The target is an antitoxin Xre/MbcA/ParS-like toxin-binding domain-containing protein from Pseudomonas.

Target sequence: MPLGYDPNAPKQAVNLLVNGDLLDRAAAIDLNLSAVLENAIAEAVAQSHECEQGLEESRDAILDESVDQIDPNVLTAAIGVFGGATQAKKWLTTPARALGNKRPAEANIEQVMDLIGRIEHGFGA

Starting minibinder sequence: QEEEEEEEEEEQEAMQEALRMMQELIKEIEKALEKVIELAKSGASEEEIQAALKELAGLLILYLAILIDWFFPWN

Co-folded model of the target and the binder:
């Protein structure tokens, strides 16, 4: 799949909570929130596709930012889904209900990789 | 009974920590959106606008991942 997802799949509604001032500012420039969100998700999905070159750069950035003893494969996968080391670190340190209220950095690696895959393939309900 | 109460307290603490991260992300999303608006107003290049949109997208995906995990359980 050249885009990493099926762009012809039926659209589905998603319920979001967004700050009211933020929505007013977006409306002021006629920002299409649905288009922004879809493009953002598509970019995250595309980045989550395994890319040998991207993995090498991600490892160097991880070493510089010193994410404490996290499995490199977990960190690389999180970077691919969330679009950067900063966002990945935030996710890795935020307790997840799906992981038994543990931070992904502290949870079982197989469970973490499975959760990342579920996020990568969309929010399955 | 004491074991069940302890588990509920741990879940509540974890949820509060996740909510605090979501509140921080809202502020970051606001800043990222303001950046997109400023670039659009200033007539910035498509490359600069696209980079700002990508940053906003990453923050939105992170926010959604946390929100769905806690309030719309995975199947």
């Amino acid at each position: 799949m050249p885009l990493g997802y099926d762009p012809n799949a039926p659209k589905q509604a998603v319920n979001l909570l967004v700050n009211g001032d933020l929505l007013d500012r977006a409306a002021a420039i006629d920002l299409n929130l649905s288009a922004v969100l879809e493009n953002a998700i598509a970019e995250a999905v595309a980045q989550s596709h395994e890319c040998e070159q991207g993995l090498e750069e991600s490892r160097d950035a991880i070493l510089d930012e010193s994410v404490d003893q996290i499995d490199p494969n977990v960190l690389t996968a999180a970077i691919g889904v969330f679009g950067g080391a900063t966002q990945a670190k935030k996710w890795l340190t935020t307790p997840a209900r799906a992981l038994g209220n543990k931070r992904p950095a502290e949870a079982n690696i197989e469970q973490v990789m499975d959760l990342i895959g579920r996020i990568e393939h969309g929010f399955g309900a | 009974q004491e074991e069940e109460e302890e588990e509920e307290e741990e879940e509540q603490e974890a949820m509060q920590e996740a909510l605090r991260m979501m509140q921080e992300l809202i502020k970051e999303i606001e800043k990222a959106l303001e950046k997109v608006i400023e670039l659009a107003k200033s007539g910035a290049s498509e490359e600069e606008i696209q980079a700002a949109l990508k940053e906003l997208a990453g923050l939105l995906i992170l926010y959604l991942a946390i929100l769905i995990d806690w309030f719309f359980p995975w199947n």

Every structure and binding outcome described here is a computational prediction, not a measurement.

## Variant 1

L59A+L62Q+I68V is predicted to bind much worse than the starting design. Originally, binder Leu62 lies against target Phe82, Gln87, Lys90 and Trp91, while Leu59 meets target Gln87 and Ile68 meets target Phe123. The variant has no reliable pose, but shrinking two side chains and putting a polar amide beside aromatic rings plausibly weakens the hydrophobic contact.

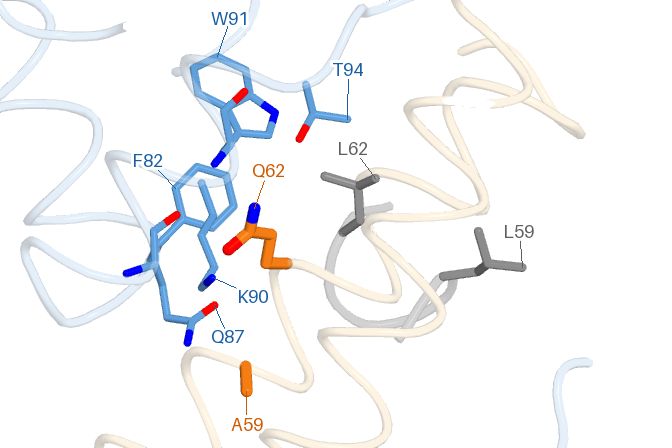
L62Q and L59A near target Phe82, Gln87, Lys90, Trp91 and Thr94, with old side chains gray, new ones orange and target residues blue. Throughout, dashed lines are the polar contacts of just the one model drawn; the text counts only contacts that most of the models share.

## Variant 2

E17R+L53V+I61L+W74R leaves predicted affinity about level, so the starting design stays. Binder Arg17 replaces a salt bridge to target Arg103 with a like-charge pairing, and Arg74 only grazes target Phe123. In a shifted pose, Val53 moves from target Val36 to Leu17, and Leu61 trades target Ala44 for Leu22, Val81 and Ile119 while keeping Phe82. The new packing may offset the losses.

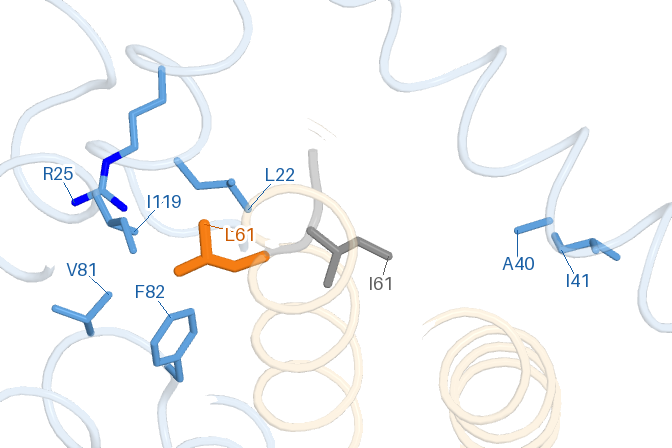
I61L with target Leu22, Arg25, Ala40, Ile41, Val81, Phe82 and Ile119.

## Variant 3

A14G+E28A+I66V brings a large predicted loss, with no dependable pose. In the starting design, binder Ala14 rests on target Pro95 and Asn101, Glu28 pairs with target Lys90, and Ile66 covers target Thr94. Each edit removes atoms from a contact, and glycine can also loosen a helix, so any of them could contribute.

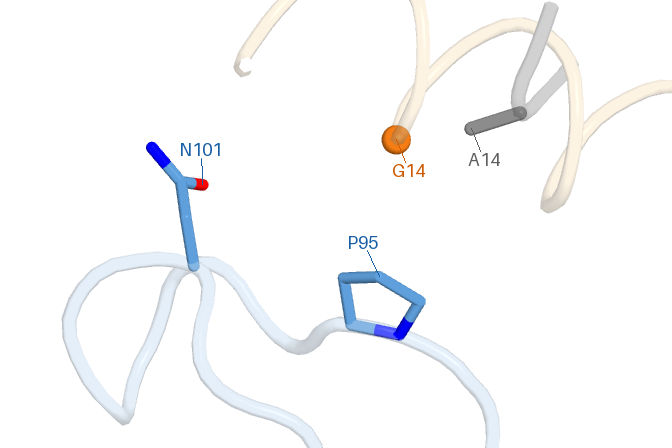
A14G beside target Pro95 and Asn101.

## Variant 4

With E17N+E34K+L62V, predicted binding is essentially unchanged, and the edits are not kept. The pose shifts, and binder Val62 loses target Lys90 but retains Phe82, Gln87 and Trp91, suggesting that a smaller hydrophobe can serve here. Asn17 keeps target Pro95 without the salt bridge to Arg103. Position 34 makes no lasting contact either way.

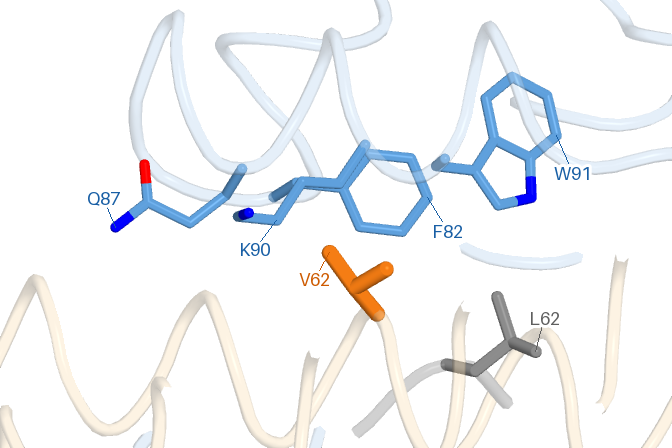
L62V among target Phe82, Gln87, Lys90 and Trp91.

## Variant 5

E11D+L53N+P73F is predicted to bind about as well as the starting design, which remains in place. In a shifted pose, the shorter binder Asp11 gives up the salt bridge to target Arg97 but hydrogen-bonds to Asn101, possibly a fair exchange. Asn53 loses target Val36, and Phe73 lacks proline's faint touch on target Arg97. Neither contact appears essential.

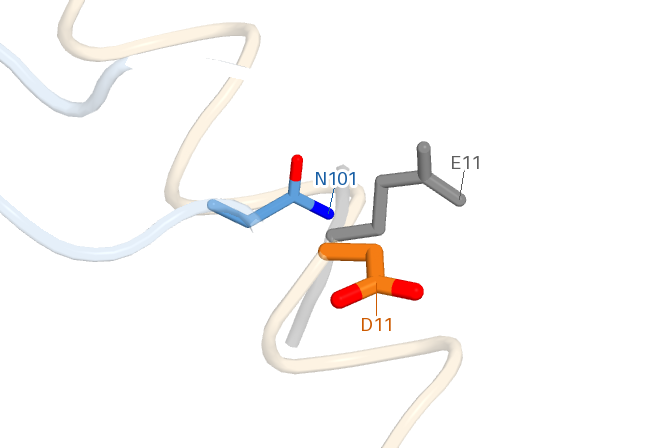
E11D near target Asn101, with the old binder laid onto the new pose.

## Variant 6

K35R+E38R+W74F is expected to help and becomes the best design so far. Binder Trp74 lay against target Phe123, whereas Phe74 also reaches Leu115 and Arg118. The smaller ring may fit this patch better. Positions 35 and 38 have no steady target contact before or after, but they change too, so the gain cannot be assigned to Phe74 alone.

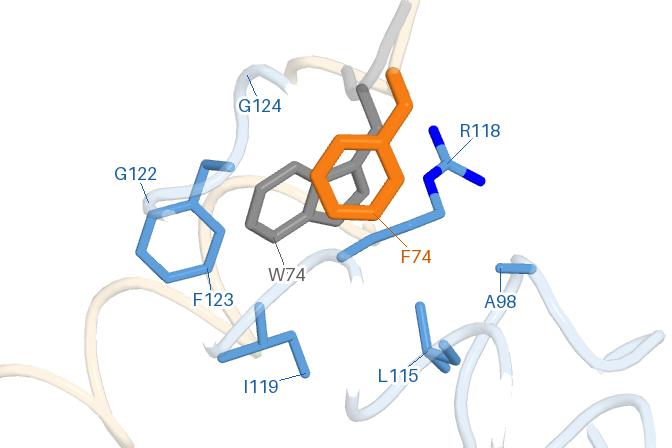
W74F with target Ala98, Leu115, Arg118, Ile119, Gly122, Phe123 and Gly124.

## Variant 7

Predicted affinity is much lower for K41L+A65V+I66H than for the best design so far. The pose shifts, binder Val65 adds target Phe123 to alanine's contacts with Phe82 and Ile119, and His66 still meets target Thr94. Position 41 stays off the target. These contacts do not explain the loss, though crowding by valine or a poor fit of the polar histidine ring is possible.

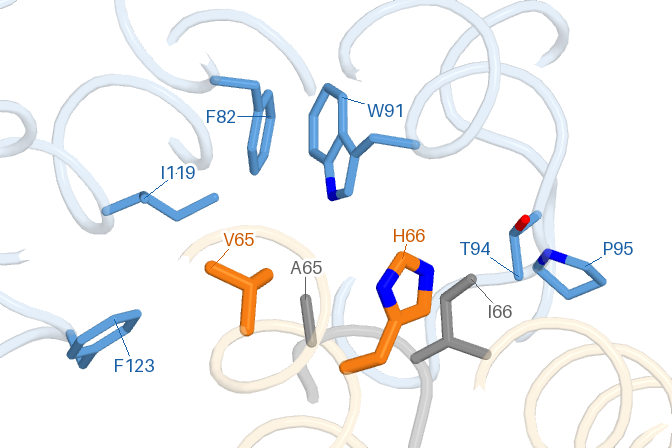
A65V and I66H with target Phe82, Trp91, Thr94, Pro95, Ile119 and Phe123.

## Variant 8

E2L+G58S+Y63F+L64M gives a predicted gain, and all four edits are carried forward. Binder Gly58 only brushed target Phe82 and Gln87, but in the shifted pose the Ser58 hydroxyl hydrogen-bonds to the Phe82 backbone. Met64 reaches target Phe123, which Leu64 did not steadily touch in the preceding best design. Either new contact could contribute, while positions 2 and 63 remain without a stable target partner.

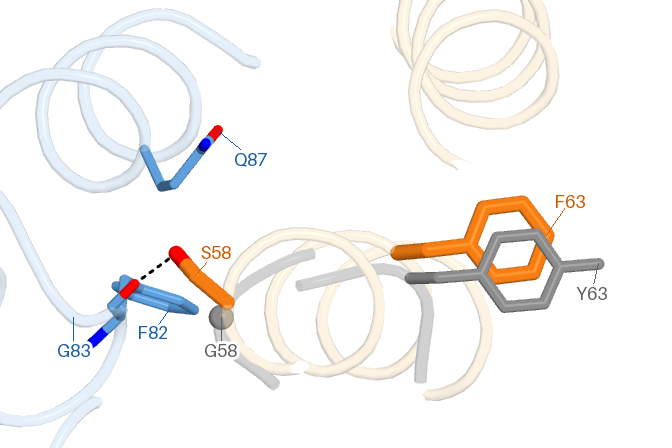
G58S and Y63F with target Phe82, Gly83 and Gln87.

## Variant 9

L62Y+M64F+I66L is expected to hurt considerably, and its pose is uncertain. Binder Leu62 sat by target Phe82 and Trp91, Met64 on target Phe123 and Ile66 on target Thr94. Two rigid rings may be too bulky for these sites, and leucine branches differently from isoleucine, so remaining hydrophobic may not be enough.

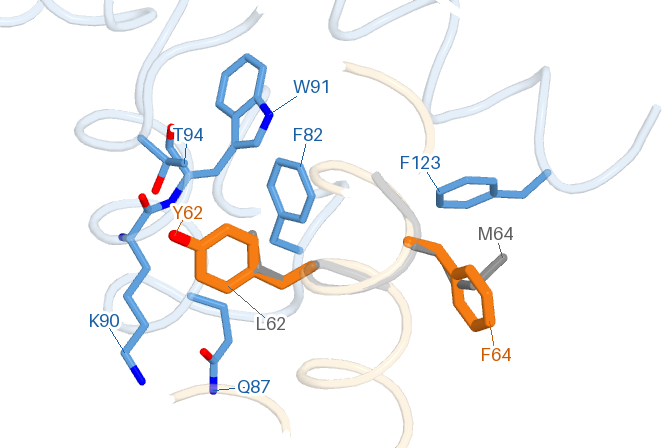
L62Y and M64F laid onto the earlier design's pose, near target Phe82, Gln87, Lys90, Trp91, Thr94 and Phe123.

## Variant 10

E55L+I66S+D69Q is predicted to bind far worse and has no trustworthy pose. Binder Asp69 had hydrogen-bonded to the backbone of target Arg97 and Ala98, a job suited to a short carboxylate that longer, neutral glutamine may not reproduce. Leucine cannot make the hydrogen bond from Glu55 to target Gln87, and serine offers target Thr94 less surface than Ile66 did.

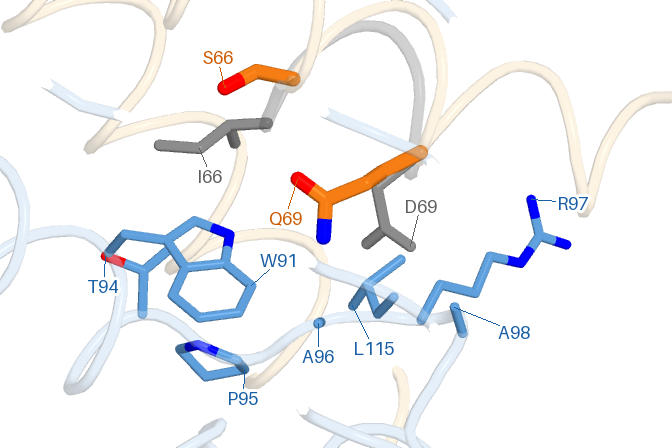
D69Q and I66S laid onto the earlier design's pose, near target Trp91, Thr94, Pro95, Ala96, Arg97, Ala98 and Leu115.

## Variant 11

For M21S+L25K+I61M, predicted affinity is sharply lower. Binder Met21 lay across target Lys90 and Thr94, while Ser21 only hydrogen-bonds to Lys90. Lys25 replaces a light touch on target Lys90 with a hydrogen bond to Gln87, and Met61 keeps target Phe82 but swaps Phe123 for Ile119. As the pose shifts, the salt bridge to target Lys90 passes from binder Glu28 to Glu24. The new polar contacts may be a poor substitute for Met21's nonpolar packing.

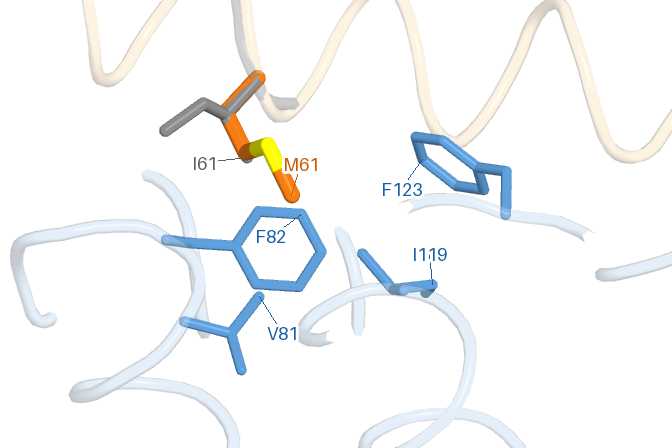
I61M with target Val81, Phe82, Ile119 and Phe123, with the old binder laid onto the new pose.

## Variant 12

A large predicted loss follows A14R+L62E+I66T, which cannot be placed with confidence. Arginine needs far more room than binder Ala14 takes beside target Pro95 and Asn101. Glu62 would bring a charge next to target Phe82 and Trp91, probably a costly move despite nearby Lys90. Thr66 also reduces the nonpolar surface available to target Thr94.

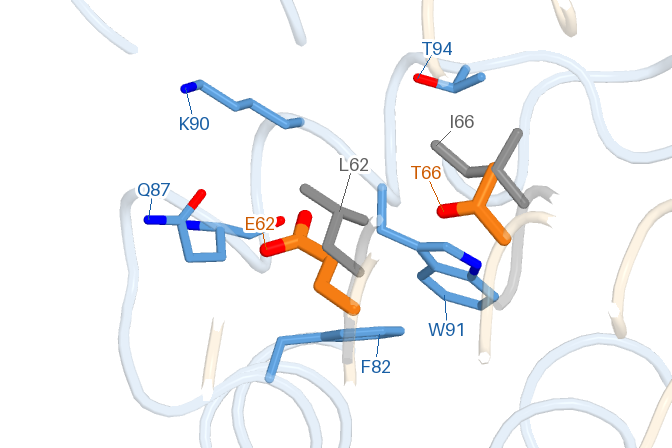
L62E and I66T laid onto the earlier design's pose, near target Phe82, Gln87, Lys90, Trp91 and Thr94.

## Variant 13

Q1S+Q16E+E48L is predicted to bind better and takes over as the best design so far. None of these binder positions steadily touches the target, before or after. The pose shifts, and binder Met64 loses target Phe123 while Phe74 loses target Arg118. The contacts do not account for the gain, which might arise indirectly through the binder's helices.

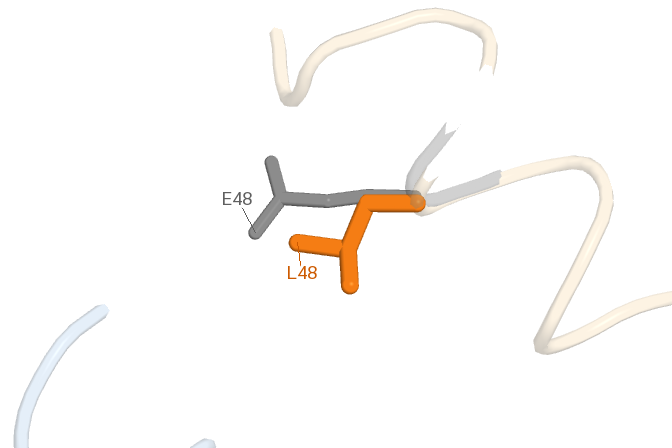
E48L, with the old binder laid onto the new pose and no target residue close enough to draw.

## Variant 14

E30M+S42A+I61R makes little predicted difference and is not carried forward. Binder Ile61 rested on target Phe82. Arg61 keeps that contact, adds Val81 and hydrogen-bonds to the backbone of Val81 and Ile119. In the shifted pose, binder Ser58 bonds to target Gln87 and Phe74 regains target Arg118, while positions 30 and 42 stay off the target. The cost of partly burying a charge may cancel the added contacts.

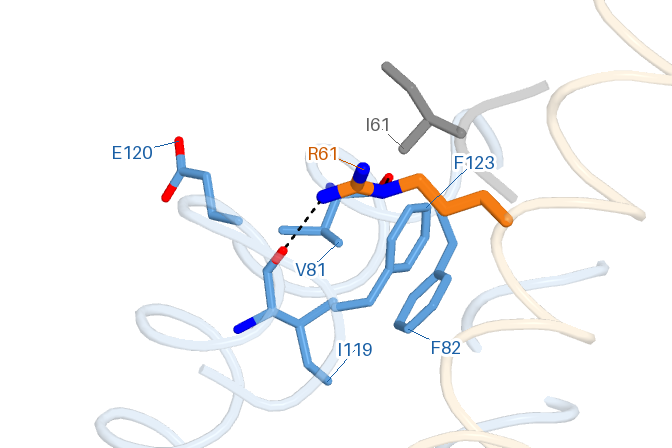
I61R with target Val81, Phe82, Ile119, Glu120 and Phe123.

## Variant 15

E11W+E24Q+E28M+R38Y is expected to hurt binding greatly, and no reliable pose emerges. The edits remove the acids behind the salt bridges from binder Glu11 to target Arg97 and from Glu28 to target Lys90. Positions 24 and 38 had no steady contact, although Glu24 paired with target Lys90 in variant 11. Losing negative charge opposite these basic residues is a plausible cause, as is tryptophan's bulk.

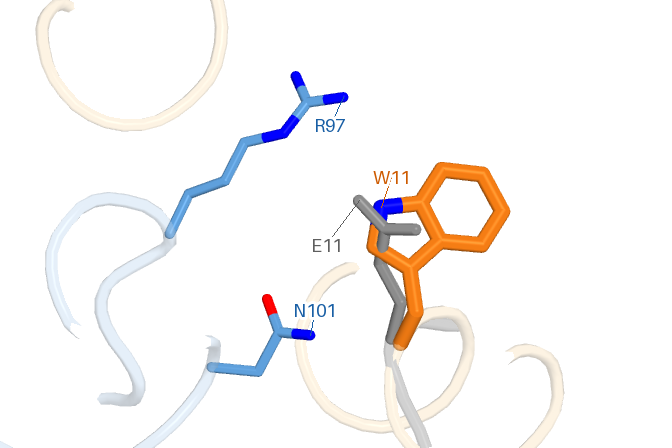
E11W laid onto the earlier design's pose, near target Arg97 and Asn101.

## Variant 16

E11Q+L62E+I66Q has a much lower predicted affinity and no convincing pose. Binder Gln11 lacks the charge that paired with target Arg97, though variant 5 tolerated losing that bridge. The likelier problem is replacing Leu62 and Ile66 with polar side chains opposite target Phe82, Trp91 and Thr94, but the effects cannot be separated.

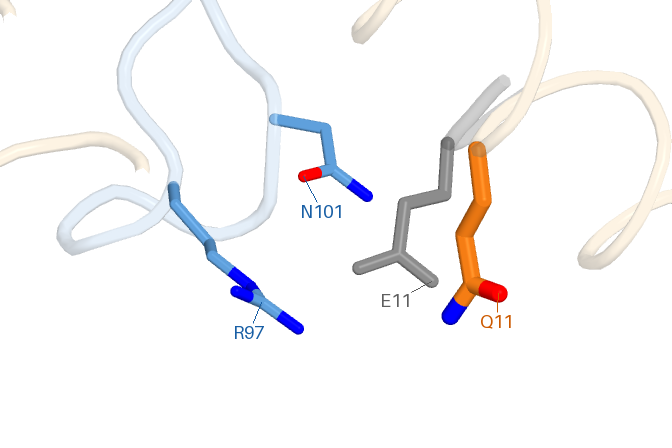
E11Q laid onto the earlier design's pose, near target Arg97 and Asn101.

## The final design

The best design overall is variant 13, which carries Q1S+E2L+Q16E+K35R+E38R+E48L+G58S+Y63F+L64M+W74F. It is predicted to bind much better than the starting design, and its interface is modelled with confidence.

Final sequence: SLEEEEEEEEEQEAMEEALRMMQELIKEIEKALERVIRLAKSGASEELIQAALKELASLLILFMAILIDWFFPFN

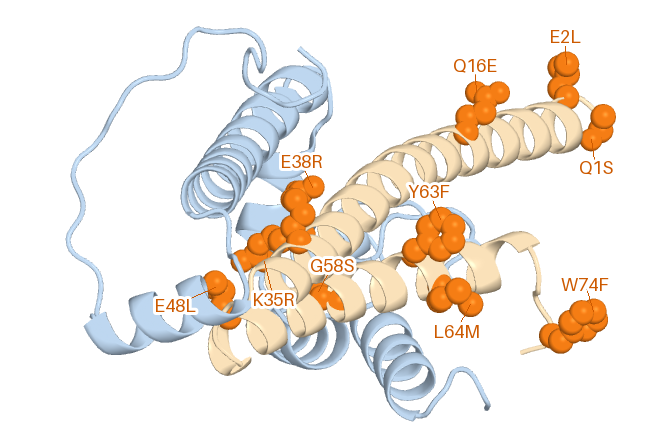
The whole final complex, with the target pale blue, the binder pale orange and side chains that differ from the start as orange spheres.

## What this target wants

The predictions favor a compact nonpolar face on the binder's second helix: Leu62 against target Phe82 and Trp91, small Ala65 by target Phe82, Ile119 and Phe123, Ile66 on target Thr94, and Ile68 on target Phe123. Valine appears tolerable at 62, whereas variants with glutamine, glutamate or tyrosine there show large predicted losses. So does every variant that replaces Ile66, although always alongside other edits.

Binder Asp69 and Trp70 hold the backbone of the target's Pro95 to Ala98 loop, and the predictions favor keeping both, though Trp70 is never varied. They also favor small Ala14 by target Pro95, nonpolar Met21 over target Lys90 and Thr94, an acid at 11 near target Arg97 and Asn101, and Glu28 opposite target Lys90. Binder Glu55 and Ser58 add hydrogen bonds to target Gln87 and the Phe82 backbone. Ser58 and Phe74 each arrive with a predicted gain, but neither is isolated, and Phe74 is not among the final design's main contacts.

Binder positions 17, 53 and 61 look more permissive, though extra contacts from 61 bring no predicted gain. The predictions argue against adding polarity or bulk at 62 and 66, shrinking Met21, and stripping the acids that face the target's basic residues.